# Side-chain replacements in a minibinder against Escherichia coli YicN

Target, the uncharacterized protein YicN: MIWIMLATLAVVFVVGFRVLTSGARKAIRRLSDRLNIDVVPVESMVDQMGKSAGDEFLRYLHRPDESHLQNAAQVLLIWQIVIVDGSEQNLLQWHRILQKARLAAPITDAQVRLALGFLRETEPEMQDINAFQMRYNAFFQPAEGVHWLH

Starting binder: MSLFEVLQKGNEVAQQVVENEEELSEEEKEEILERAAEIALEGIKKLVSEPTEKEVRLAFVMYILLNGLNGVDVELVYKAVERVLEKFEAEQ

All structures and binding outcomes described here come from computation rather than experiment.

## L3F

Binder Leu3, in helix 1, touches target Tyr136 and Phe139 and shares a backbone hydrogen bond with the latter. In the prediction, the binder bearing L3F probably engages the target less tightly than the parent sequence (the best design so far). The ring reaches target Phe132 and Ala138 but leaves Phe139, so its bulk may displace the helix.

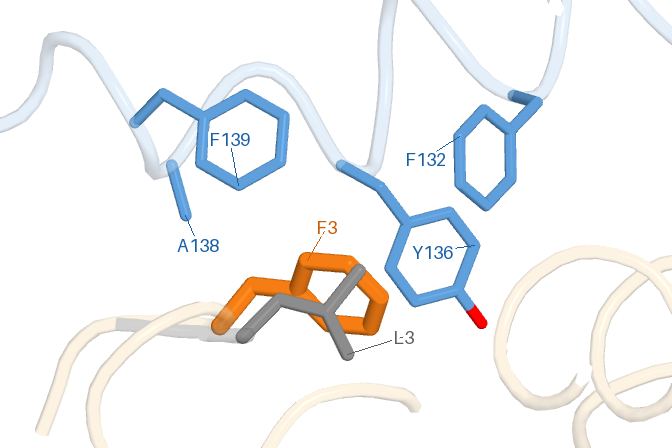
L3F beside target Phe132, Tyr136 and Phe139, with the old side chain gray, the new one orange and target residues blue. Only one of the repeated predictions is pictured each time, with dashes for its possible hydrogen bonds; only those that persist from model to model count as bonds in the text.

## V48Y+M62Q+Y78F+L85F

Binder Val48 contacts target Arg135 and Phe139, Met62 meets target Ile78, and Tyr78 and Leu85 rest on target Phe118. The variant's predicted engagement fades sharply. The pose shifts, binder position 78 loses its hydrogen bond to target Glu121, and Gln62 lies among target Ile78, Phe132 and Phe140. An amide may suit these nonpolar neighbors poorly, although no replacement is isolated.

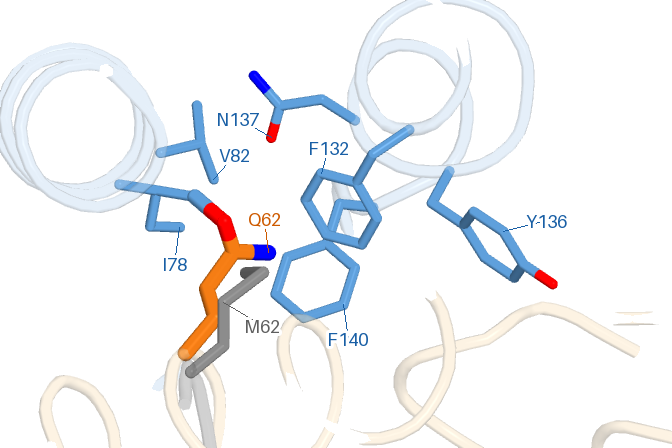
M62Q with target Ile78, Phe132 and Phe140.

## L66Y

Binder Leu66, in helix 3, lies against target Gln74. The variant is predicted to bind far more strongly and becomes the parent sequence. Tyr66 contacts target Ile78, and the binder resettles, bringing its Leu47 onto target Tyr136 and its Phe60 onto target Phe118. The larger ring plausibly reaches nonpolar surface that leucine misses.

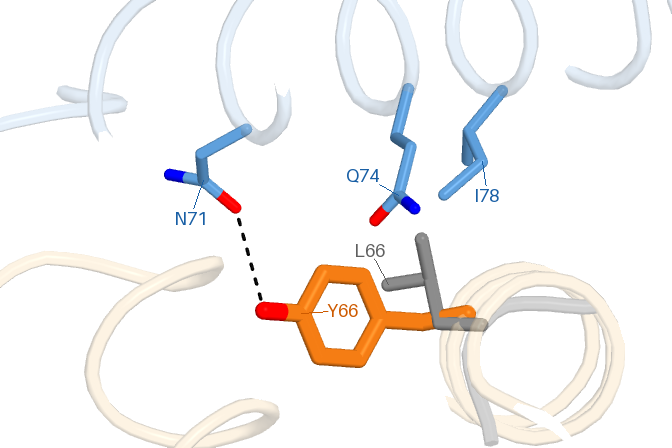
L66Y with target Asn71, Gln74 and Ile78.

## V61S+Y78R

Binder Val61 contacts target Val82, Phe118 and Leu119, while Tyr78, in helix 4, covers target Leu114 and Phe118. The binder bearing both replacements is expected to engage less tightly than the parent sequence. In a shifted pose, Ser61 hydrogen-bonds to the backbone of target Ala115, and Arg78 keeps only target Leu114. Both positions release Phe118, which may explain the decline.

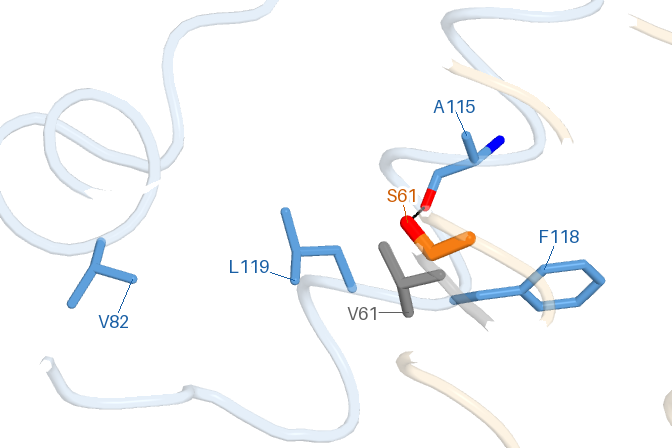
V61S with target Val82, Ala115, Phe118 and Leu119.

## K46D+E55Q+F60I+V61F

Binder Lys46 has no steady partner, Glu55 forms a salt bridge with target Arg135, and Phe60 and Val61 both touch target Phe118. Modelled engagement falls steeply. The variant cannot be placed reliably on the target, so its contacts are unknown. A lost charge pair and crowding at position 61 are possible causes.

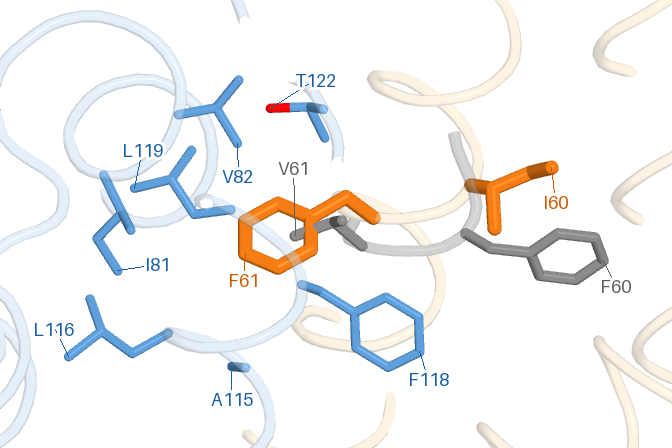
V61F and F60I with target Val82, Phe118 and Leu119.

## E50K+Y66L

Binder Glu50, in a loop, grazes target Arg135, and Tyr66 rests on target Ile78. This variant is computed to bind less strongly than the parent sequence. Lys50 stays peripheral, while Leu66 returns to target Gln74 and the pose changes. Given the L66Y result, losing the ring is the likelier cause.

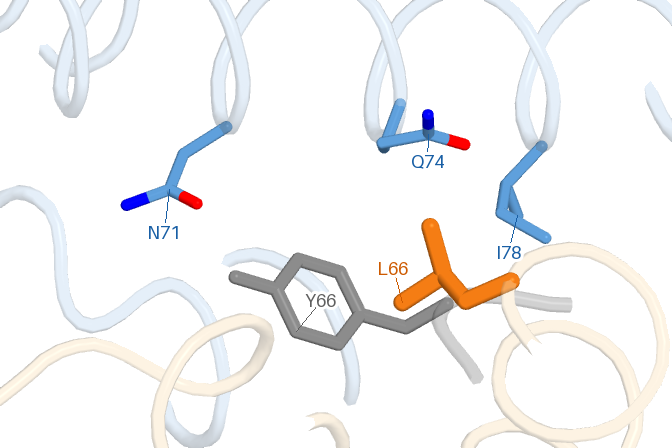
Y66L with target Asn71, Gln74 and Ile78.

## L3I+K54R+L58M+M62V

Binder Leu3, Leu58 and Met62 all touch target Phe132, and Lys54 pairs with target Asp128. The binder bearing these replacements is predicted to engage less tightly. Arg54 adds a salt bridge to target Glu125, but Ile3 loses target Phe132, Met58 loses target Ile129, and Val62 trades target Val82 and Ile83 for Tyr136. Poorer nonpolar packing may outweigh the added charge pair.

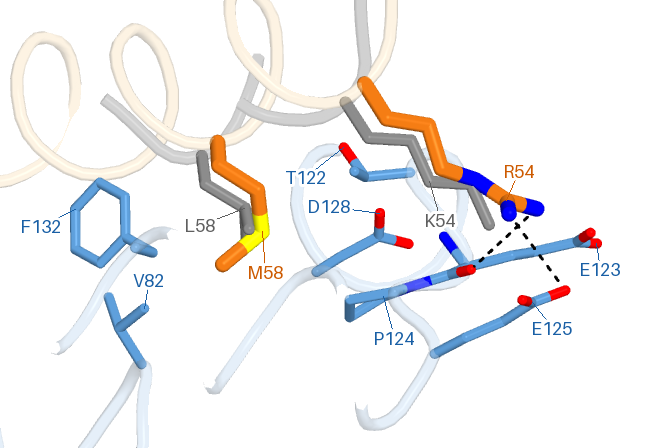
L58M and K54R with target Pro124, Glu125, Asp128 and Phe132.

## F4L+Y78R

Binder Phe4 contacts target Val75 and Phe139, and Tyr78 covers target Leu114 and Phe118. The variant's engagement is expected to fade. Leu4 exchanges target Val75 for Asn71, and Arg78 again misses target Phe118 as the binder shifts. Removing either aromatic ring could account for the result.

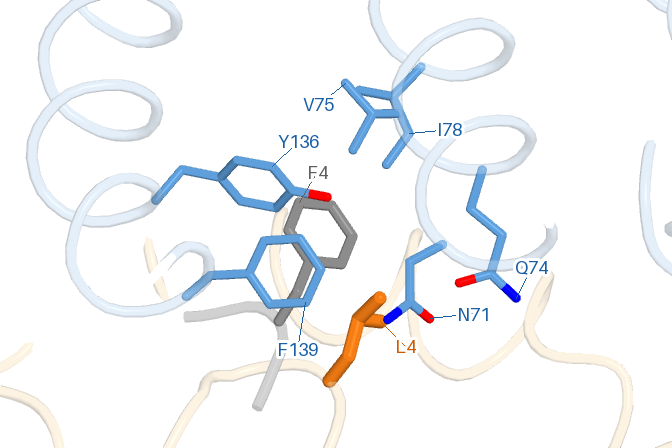
F4L with target Asn71, Val75 and Phe139.

## S49E+M62A

The backbone of binder Ser49 hydrogen-bonds to target Arg135, and Met62 reaches target Ile78, Val82, Ile83 and Phe132. Predicted binding is weaker than for the parent sequence. Glu49 preserves the backbone bond, Ala62 only brushes the target, and binder Glu55 slips off target Phe132 and Tyr136. Lost packing may matter here, but either replacement could be responsible.

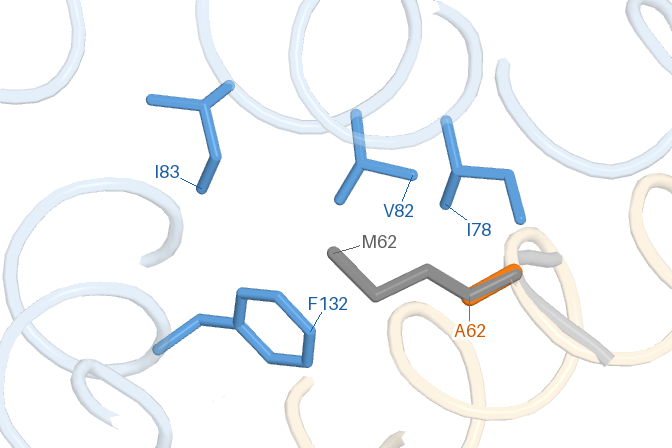
M62A with target Ile78, Val82, Ile83 and Phe132.

## L69V

Binder Leu69, late in helix 3, sits among target Gln74, Leu77, Ile78 and Ala104, with a backbone hydrogen bond to target Ala105. The binder bearing L69V is modelled to engage far less tightly. Val69 loses all these contacts and merely skims target Gln111. The shorter, β-branched side chain apparently cannot fill this pocket.

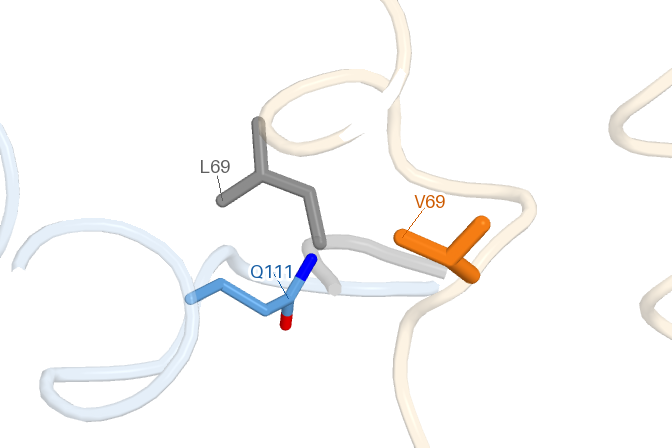
L69V near target Gln111, with the old binder laid onto the new pose.

## Q15M+F60L+V61S+L76K

Binder Gln15 and Leu76 lack steady target contacts, Phe60 touches target Phe118, and Val61 meets target Val82, Phe118 and Leu119. Predicted engagement intensifies, and this variant becomes the parent sequence. Leu60 retains target Phe118 and Ser61 retains target Leu119, while Met15 and Lys76 stay off the interface. The backbone of binder Ile44 gains a hydrogen bond to target Tyr136. Subtle reseating may help, but the local contacts do not explain the gain.

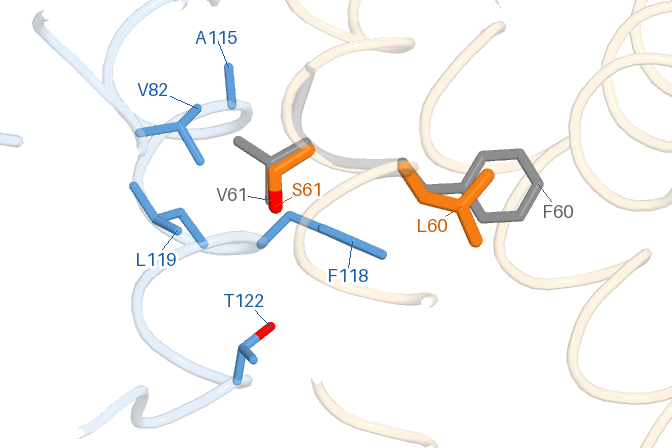
V61S and F60L with target Val82, Phe118 and Leu119.

## V48Q

Binder Val48, in the loop after helix 2, lies against target Arg135 and Tyr136. The variant is expected to bind about as strongly as the parent sequence, which is retained. Gln48 keeps both contacts and hydrogen-bonds to the backbone of target Arg135, perhaps only repaying the cost of stripping water from its amide.

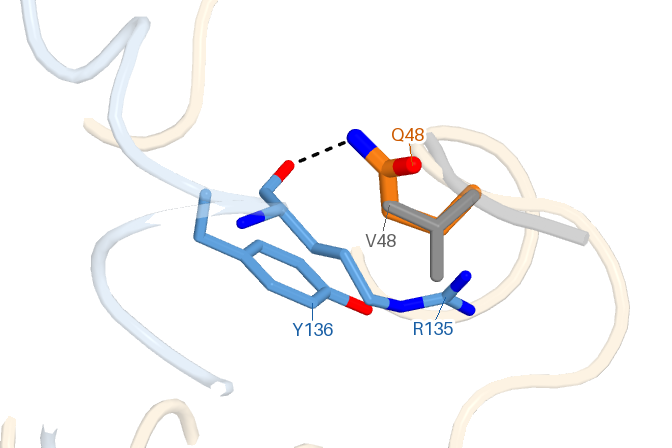
V48Q with target Arg135 and Tyr136.

## L58I

Binder Leu58, in helix 3, contacts target Pro124 and Phe132. The binder bearing L58I is computed to engage less tightly. Ile58 keeps both partners and adds target Asp128, so these contacts offer little explanation. Branching nearer the backbone may suit the helix less well.

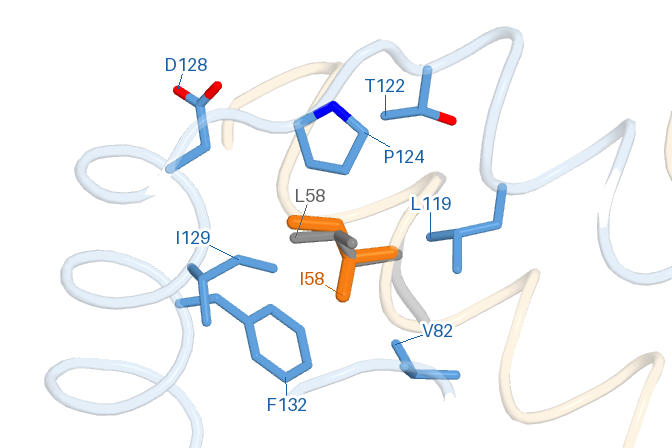
L58I with target Pro124, Asp128 and Phe132.

## G68M+Y78R

Binder Gly68 scarcely reaches target Ala105 and Ile107, while Tyr78 covers target Leu114 and Phe118 and hydrogen-bonds to target Glu121. Modelled engagement strengthens, and both replacements enter the parent sequence. Met68 settles against target Leu91 and Ile107, plausibly filling vacant nonpolar space. Arg78 now keeps target Phe118, bonds to the backbone of target Leu114 and forms a salt bridge with target Glu121. Either replacement may contribute.

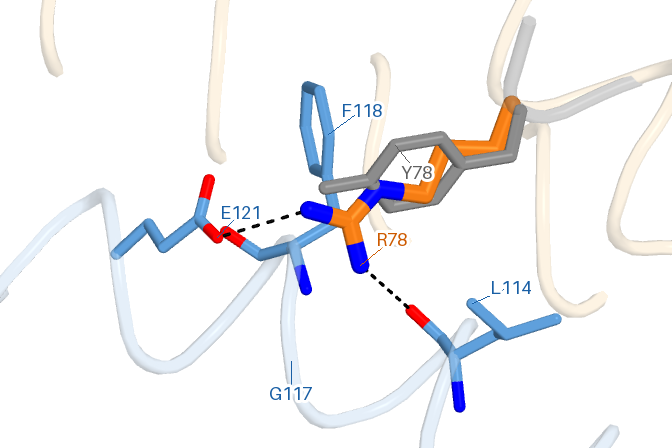
Y78R with target Leu114, Phe118 and Glu121.

## M62A+L65I

Binder Met62 contacts target Ile78, Trp79, Val82, Ile83 and Phe132, and Leu65 touches target Ile78 and Ile81. The variant is predicted to bind about as strongly as the parent sequence and is not adopted. Ile65 keeps both partners, whereas Ala62 makes little contact. Binder Phe4 reaches target Trp79, possibly compensating.

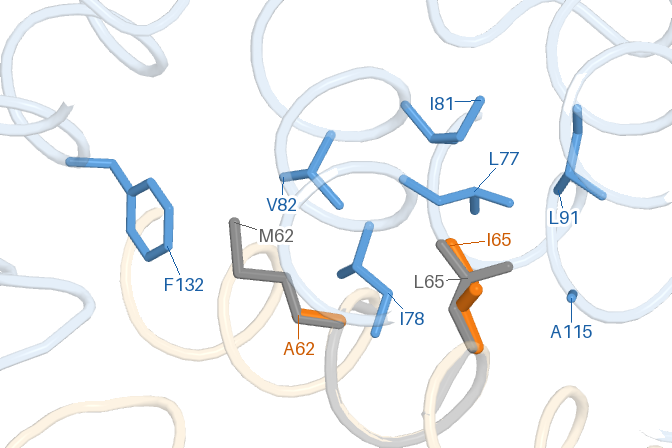
L65I and M62A with target Ile78, Ile81, Val82 and Phe132.

## M62A

Binder Met62, on the same nonpolar patch, is now replaced alone. The binder bearing M62A is expected to engage about as tightly as the parent sequence, which stays unchanged. Ala62 only grazes target Ile78 and Val82, suggesting that methionine's packing is dispensable here. The decline with S49E+M62A may therefore reflect Glu49 or the earlier parent sequence.

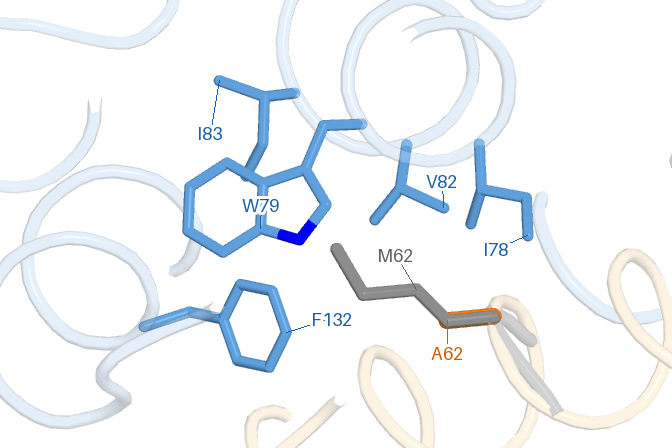
M62A with target Ile78, Trp79, Val82 and Phe132.

## Retained replacements and what YicN favors

The best design carries Q15M+F60L+V61S+L66Y+G68M+L76K+Y78R. It has a confidently modelled interface and is predicted to bind far more strongly than the starting binder.

Final binder: MSLFEVLQKGNEVAMQVVENEEELSEEEKEEILERAAEIALEGIKKLVSEPTEKEVRLALSMYILYNMLNGVDVEKVRKAVERVLEKFEAEQ

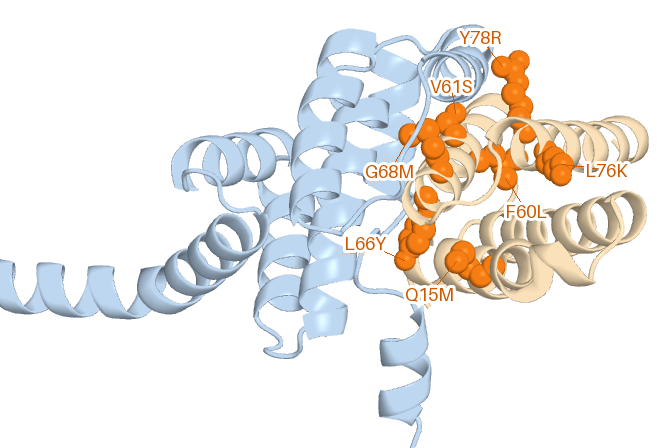
The final complex, with the target pale blue, the binder pale orange and side chains that differ from the start as orange spheres.

The predictions favor large nonpolar or aromatic side chains at particular sites on binder helix 3. The clearest cases are Tyr66 against target Ile78, Leu69 beside target Leu77 and Ala104, and Leu58 against target Pro124 and Phe132. Binder Met68 and Arg78 are favored as a pair, with arginine reaching target Phe118 and Glu121. Binder Leu3 and Phe4 cover target aromatic rings, and Lys54 and Glu55 pair with target Asp128 and Arg135, although these salt bridges are not tested individually.

The predictions disfavor β-branched replacements at binder positions 58 and 69, and probably phenylalanine at position 3. Gln48 and Ala62 are tolerated in later parent sequences without benefit. Ser61 and Arg78 each appear in both favored and disfavored variants, so their value seems to depend on the surrounding sequence.